# Editing a minibinder against a Sphingobacterium response regulator

The starting design was a helical minibinder of 86 residues that rested its first two helices against a DNA-binding response regulator from Sphingobacterium. All structures and binding effects described here were computed, not measured.

Target: MNRIKTILIEDEPIARGRLEKLVSKLGLIEILGVFENPLQAIDVLRQQEVDLILSDIDMPEMDGITFLKGLAHPPFVVFITGHYEYAVDGFELEVIDYILKPLLTEERLIKAIEKVQKAILFSRRGAQGERKAIKIKDRNKTIFIDPADIFYLKAWGDYIQIYTLEGMQTLLSTMKDMEAELPWDMYARMHRSYIVNIKQIKGVEASKVILKNGTELGIGLQYRNQLFAKMGLI

Starting binder: SGLFGGVRIFIDRLFEALEEGVPLEIKQLEKFLRKLRRLLKKFRRKKAKIEDLESDEGRRIKMRVRFLEELVEDAEEILAEARRQQ

This is the structural model for those sequences.
């Protein structure tokens, strides 16, 4: 596996040395530079491909945040923070994880880095479209749907109904084909007629799920154990 | 993840910290909640300016407001629980 090309940002010298030492133990990381703020990293970010910024958020400058959002290929971001309100200020950034300072350990950092690895791999699969979208031919137009915007899919005759934030769309397809097309980590077949976006589930009962939009979907007996296992409930 | 996904992740980490008995900073939770409420208010104002709420733009802003409302409710729960533990 290629090592994750990483920039470290921490404005306090002792903490910066400690972070660098902790990160250097991780064989998966290649440290490209260690900086006091994002603006000092500009030359590296322009001249090299950077996979990850690992940053201790003590005072994000608006210029630094604006700069990162302006990059053609912004790196993934993991924040280590003791300042909770800054998570709101950075809501537009593609943040992979947050680590609260009291919880910063080698184990926790490894878990965050594993998420970055998965994100890099997923990004390579979708490079031409930035994100893999589901293509739908609807009437006289082609529509691309972000898998993250889907609540659930329903079989309807020879068609699949896709229920999204923007309404219902129809597609000539099968449940089996949709299972293969959808990200396996985001979706579960829970009924012979339903595939659900797991992140849209608000509640689960013995025989049904309740979605964040209020929709209730019945769980097929044959699918209950695999749904619950995928959700970490058994 | 969608817009505000980073805020969702952060709230999840705060819940995890509470479950592990890690004392959260009450003053910082209060600042976080105030900023989140300001963000919600900003998006409610954007929604109020939409002429056709059944348009694509209108449906998108309605869902974003609903998502922010859920984040505020969760943050309020975290703050209340943190105060009870301390």
């Amino acid at each position: 596996m290629n090592r994750i090309k990483t920039i470290l940002i921490e404005d306090e010298p002792i903490a910066r040395g400690r972070l660098e030492k902790l990160v250097s133990k991780l064989g998966l990381i290649e440290i490209l530079g260690v900086f006091e703020n994002p603006l000092q990293a500009i030359d590296v970010l322009r001249q090299q491909e950077v996979d990850l910024i690992l940053s201790d958020i003590d005072m994000p400058e608006m210029d630094g945040i604006t700069f990162l959002k302006g990059l053609a290929h912004p790196p993934f971001v993991v924040f280590i923070t003791g300042h909770y309100e800054y998570a709101v200020d950075g809501f537009e950034l593609e943040v992979i994880d947050y680590i609260l300072k009291p919880l910063l350990t080698e184990e926790r950092l490894i878990k965050a880095i594993e998420k970055v690895q998965k994100a890099i791999l997923f990004s390579r699969r979708g490079a031409q479209g930035e994100r893999k979208a589901i293509k739908i031919k609807d009437r006289n137009k082609t529509i691309f749907i972000d898998p993250a915007d889907i609540f659930y899919l329903k079989a309807w005759g020879d068609y699949i109904q896709i229920y999204t934030l923007e309404g219902m769309q129809t597609l000539l397809s099968t449940m089996k084909d949709m299972e293969a097309e959808l990200p396996w980590d985001m979706y579960a077949r829970m009924h012979r007629s339903y595939i659900v976006n797991i992140k849209q589930i608000k509640g689960v009962e013995a025989s049904k799920v309740i979605l964040k939009n209020g929709t209730e979907l019945g769980i097929g007996l044959q699918y209950r154990n695999q749904l619950f296992a995928k959700m970490g409930l058994i | 993840s969608g817009l505000f996904g980073g805020v969702r992740i952060f709230i999840d980490r705060l819940f995890e910290a509470l479950e592990e008995g890690v004392p959260l900073e009450i003053k910082q939770l209060e600042k976080f909640l105030r900023k989140l409420r300001r963000l919600l208010k900003k998006f409610r104002r954007k929604k109020a300016k939409i002429e056709d709420l059944e348009s694509d733009e209108g449906r998108r802003i309605k869902m974003r407001v609903r998502f922010l409302e859920e984040l505020v409710e969760d943050a309020e729960e975290i703050l209340a629980e943190a105060r009870r533990q301390q």

On helix 1, the binder's F10 sat among target Y84, A87, Y98 and L100, while its R13 formed a salt bridge with target D97. Helix 2 laid F32, L36 and L39 along target V88 and paired K35 with target D89. Each variant below was compared with the best design up to that point, called the reference.

## V7→L + A48→E + M63→H + E70→D

Binder V7 only grazed target A87, V88 and F91, and the other three positions made no lasting contact. The variant was predicted to bind tighter and became the reference.

In a shifted pose, L7 packed against target V88 and F91. Its longer reach toward these hydrophobic groups is a plausible reason, though no edit was tested alone.

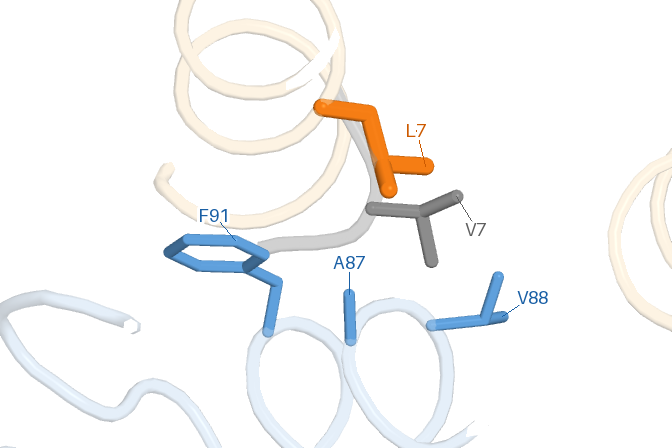
V7→L beside target A87, V88 and F91, with the old side chain gray, the new one orange and target residues blue. Throughout, dashed lines are the polar contacts of just the one model drawn; the text counts only contacts that most of the models share.

## K31→E

Binder K31 lay against target E85. With glutamate there, the variant was a weaker binder in the prediction.

E31 still touched target E85, but binder F32 lost its packing against target Y84 and E85. Repulsion between the neighboring acids may have unsettled this patch.

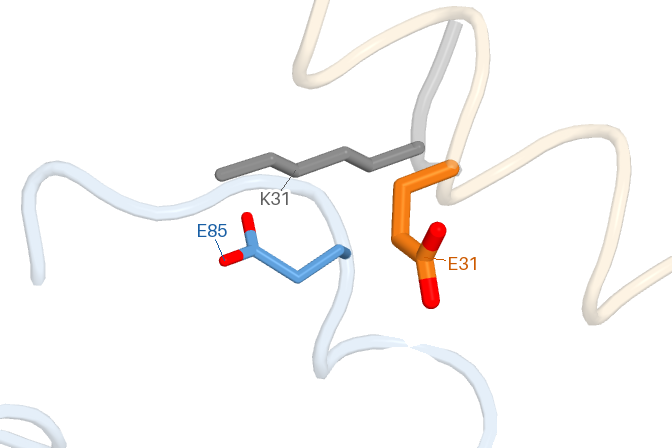
K31→E next to target E85.

## A17→T + Q28→M

Binder A17 touched target L103, while Q28 packed against target Y84 and hydrogen-bonded to its backbone. Relative to the reference, the pair was expected to bind worse.

The pose moved, leaving T17 just brushing target L100 and L103, and M28 against target G82 and Y84. Methionine cannot replace glutamine's hydrogen bond, which may explain part of the loss.

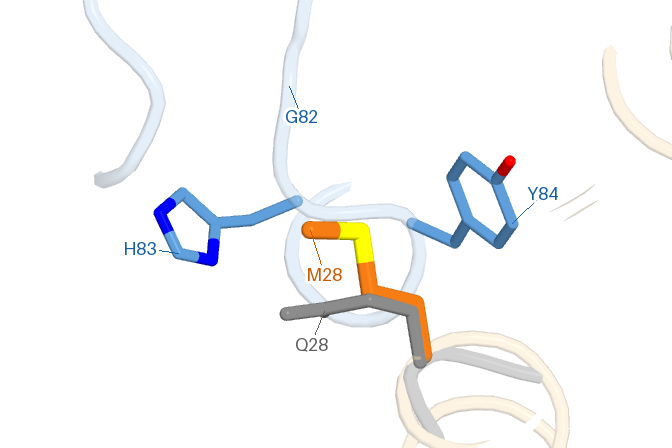
Q28→M near target G82, H83 and Y84, with the old binder overlaid on the new pose.

## L36→R

Binder L36 made only light contact with target V88. The change to arginine badly hurt predicted binding.

No reliable bound arrangement emerged. A long, charged side chain probably fits poorly beside this hydrophobic patch, however small the leucine's direct role appeared.

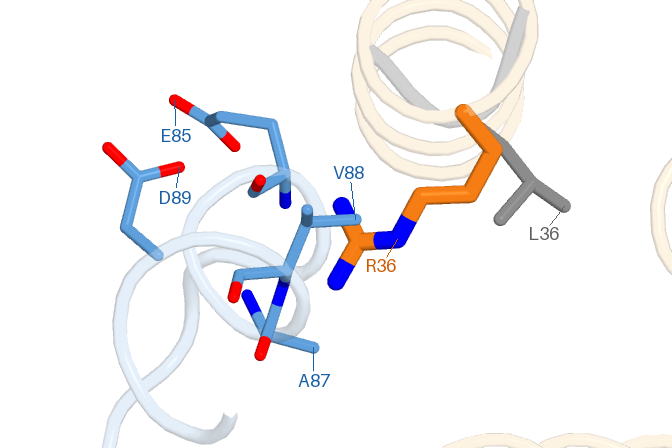
L36→R overlaid on the earlier pose, near target E85, A87, V88 and D89.

## F10→W + R13→H + Q28→N + K31→L

Binder F10 occupied the hydrophobic pocket, and R13, Q28 and K31 met target D97, Y84 and E85, respectively. Together, the edits were predicted to be highly detrimental.

The binder could not be placed with confidence. Crowding by tryptophan and loss of the salt bridge are both possible causes.

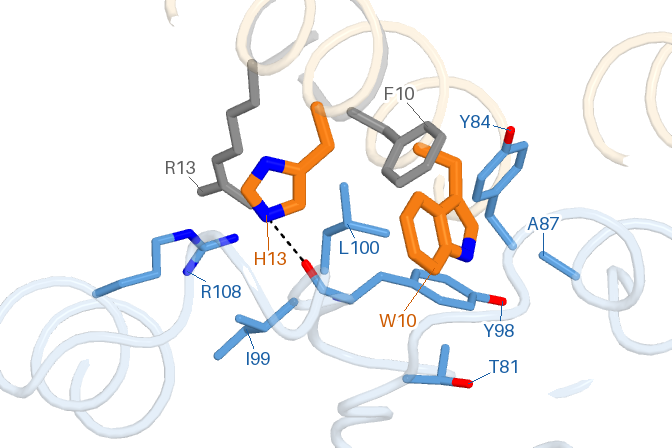
F10→W and R13→H among target residues including Y84, Y98, L100 and R108.

## F32→H

Binder F32 covered target Y84, E85, A87 and V88. Against the reference, the histidine variant was modelled as binding far more weakly.

There was no trustworthy pose to inspect, but a smaller, more polar ring would likely cover this largely nonpolar surface less well.

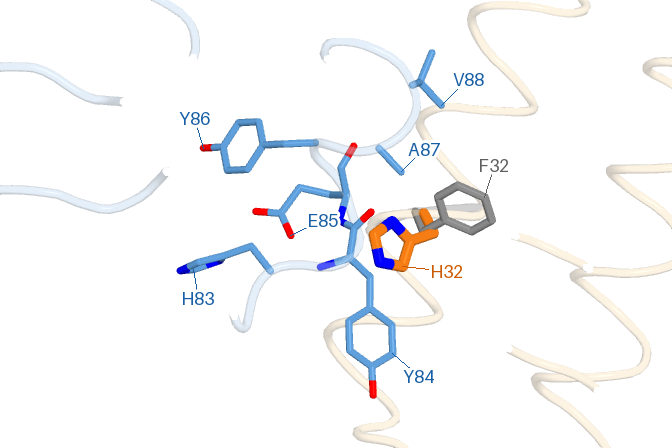
F32→H overlaid on the earlier pose, beside target H83 through V88.

## L3→W + L29→I

Binder L3 rested on target F91 and E92, and L29 on target Y84. This variant came out as a weaker predicted binder.

I29 kept its contact, but W3 only skimmed its partners. As the pose shifted, binder L24 and E25 lost their hold on target Y84. The extra bulk at position 3 apparently added no useful packing.

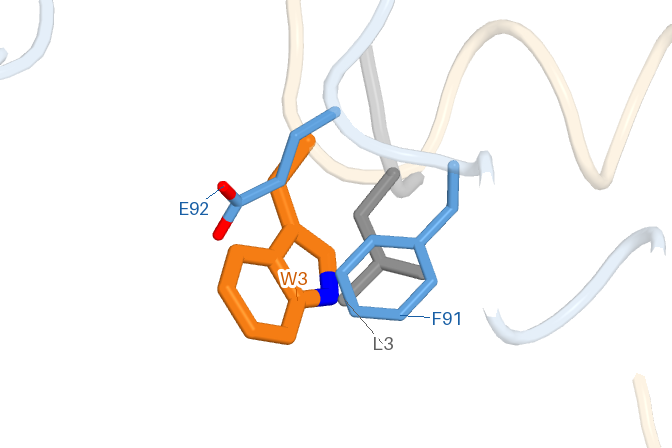
L3→W near target F91 and E92, with the old binder overlaid on the new pose.

## L7→K + L24→Y

Binder L7 packed against target V88 and F91, and L24 against target Y84. Relative to the reference, the variant was expected to bind much worse.

Its placement was uncertain. Burying lysine's charge against hydrophobic residues is a likely cost, although the tyrosine may have contributed.

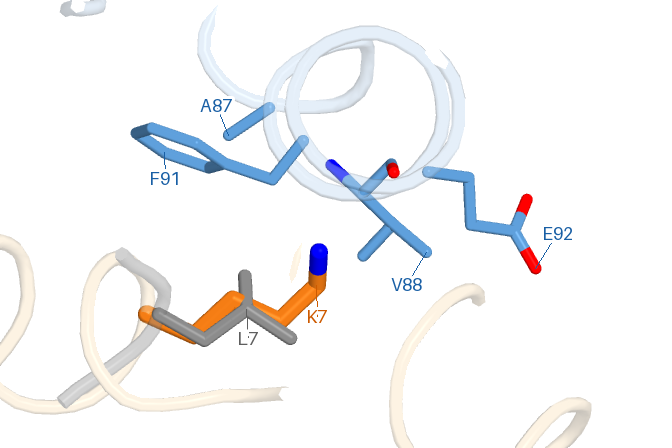
L7→K overlaid on the earlier pose, near target A87, V88, F91 and E92.

## G6→Y + L7→M + R13→H + Q28→Y

Binder G6 grazed target F91, L7 packed against it, R13 paired with target D97, and Q28 bonded to the backbone of target Y84. The combination severely hurt computed binding.

No dependable pose resulted. Two bulky tyrosines and the removal of arginine offer several explanations that this variant cannot separate.

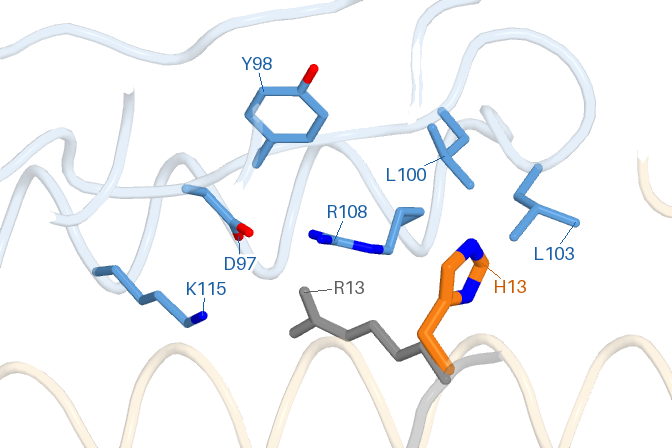
R13→H overlaid on the earlier pose, with nearby target residues including D97, Y98, R108 and K115.

## K31→A + R64→Q

Binder K31 leaned on target E85, while R64 on helix 3 had no steady partner on the target. The pair was predicted to be beneficial, and both edits were carried forward.

A31 still touched target E85, and Q64 stayed out of the interface. The contacts do not explain the gain.

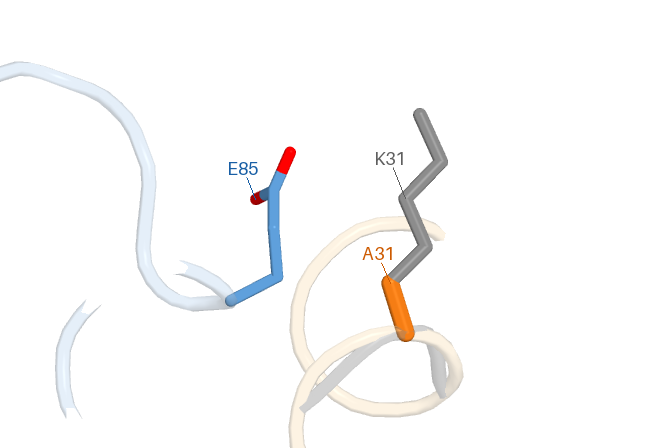
K31→A beside target E85, with the old binder overlaid on the new pose.

## L3→F + F10→S

Binder L3 contacted target F91 and E92, while F10 spanned target Y84, A87, Y98 and L100. Against the new reference, predicted binding was far weaker.

In a changed pose, F3 retained target F91, but S10 scarcely reached target A87 and Y98. Small, polar serine probably left the pocket underfilled.

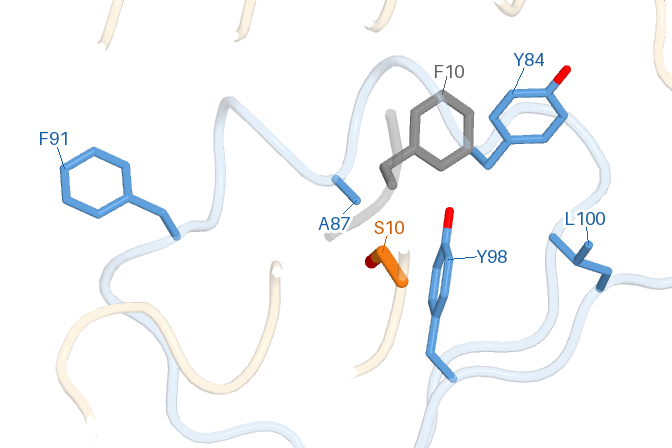
F10→S among target Y84, A87, F91, Y98 and L100.

## L3→H + V22→A + F32→L + D56→R

Binder L3 touched target F91 and E92, V22 touched target L103, and F32 covered the patch around target Y84. Binder D56 made no lasting contact. The variant was a much weaker binder in the model.

The pose shifted. A22 kept its partner and R56 found none, while H3 only brushed target F91 and L32 missed target A87 and V88. Reduced hydrophobic coverage is a reasonable explanation.

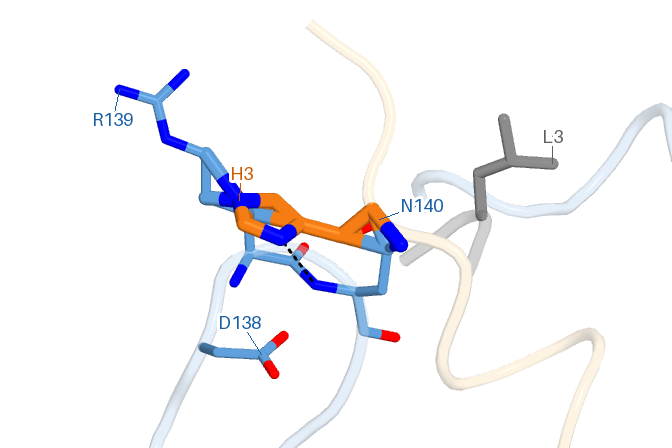
L3→H with target D138, R139 and N140, the old binder overlaid on the new pose.

## F10→Y + F32→Y

Both binder phenylalanines packed against target Y84 and A87, among other residues. With tyrosine at both positions, the design was expected to bind far worse.

It had no convincing pose. Each edit adds only a hydroxyl, suggesting that at least one site lacks room or a hydrogen-bond partner for it.

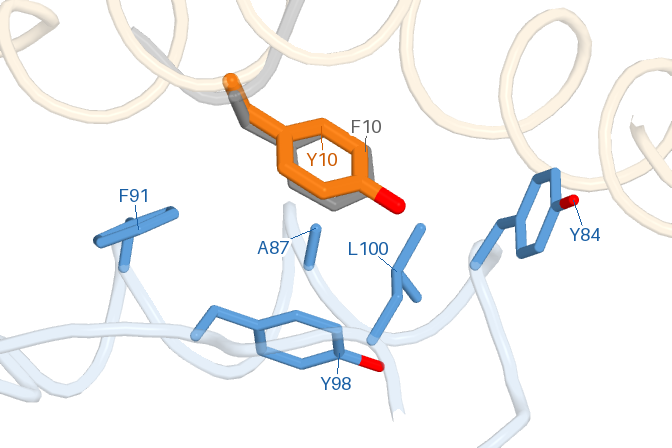
F10→Y overlaid on the earlier pose, among target Y84, A87, F91, Y98 and L100.

## G6→A

Binder G6 made glancing contact with target F91. The change to alanine sharply hurt predicted binding.

A6 reached target V95, but the pose moved and binder K42 lost a salt bridge to target E92. Glycine may permit a close approach that even a methyl group disturbs.

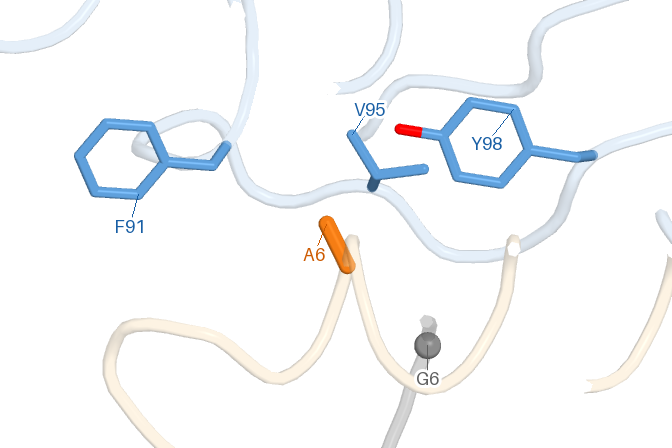
G6→A near target F91, V95 and Y98.

## F10→R

Binder F10 sat between target Y84, A87, Y98 and L100. Arginine here was predicted to be strongly detrimental.

No reliable pose was found, probably because this nonpolar pocket offers little to compensate a buried charge.

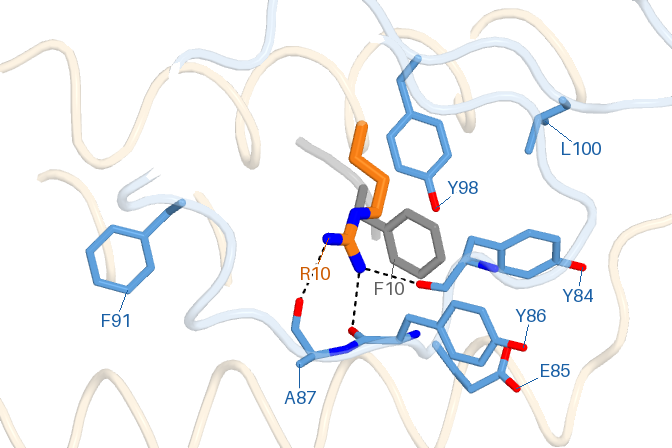
F10→R among target residues including Y84, A87, Y98 and L100.

## F10→M

This edit replaced the same ring, again between target Y84, A87, Y98 and L100. The variant was predicted to bind tighter and became the reference.

M10 kept all of those partners. The pose shifted, bringing binder F4 onto target F91 and binder I9 onto target D97 and Y98, while binder A17, L24 and E25 lost contacts. Flexible, hydrophobic methionine may fill the pocket while letting helix 1 settle more favorably.

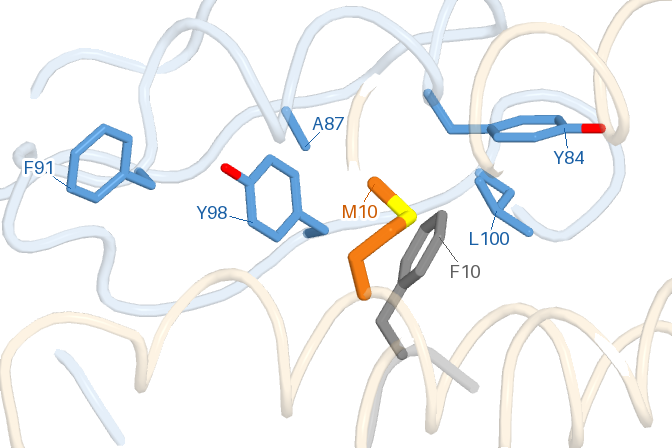
F10→M among target Y84, A87, F91, Y98 and L100.

## The final design

The best design carried V7→L + F10→M + K31→A + A48→E + M63→H + R64→Q + E70→D. It was predicted to bind far better than the start, with a confidently modelled interface.

Final binder: SGLFGGLRIMIDRLFEALEEGVPLEIKQLEAFLRKLRRLLKKFRRKKEKIEDLESDEGRRIKHQVRFLEDLVEDAEEILAEARRQQ

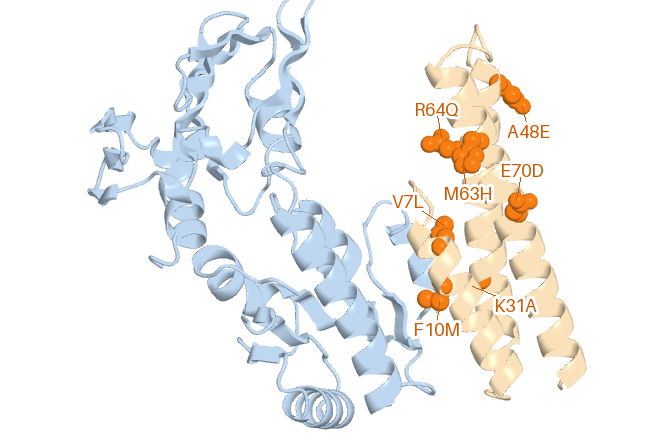
The final complex, with the target pale blue, the binder pale orange and side chains changed from the start as orange spheres.

## What this target wants

The predictions favor hydrophobic coverage of target Y84, A87, V88, F91, Y98 and L100. On the binder, single edits support methionine over phenylalanine at position 10, and keeping G6, F32 and L36. Binder L7 and A31 also belong to the favored design, though each arrived with other edits, and L3, F4, L29, L39 and F43 extend the nonpolar face.

Around that face, the favored design pairs binder R13 with target D97 and binder K35 with target D89, while its Q28 hydrogen-bonds to target E85 and the backbone of target G82.

The predictions argue against charged or polar side chains at binder positions 10, 32 and 36, and probably 7. They also disfavor an acid at position 31, facing target E85, and added bulk at position 6.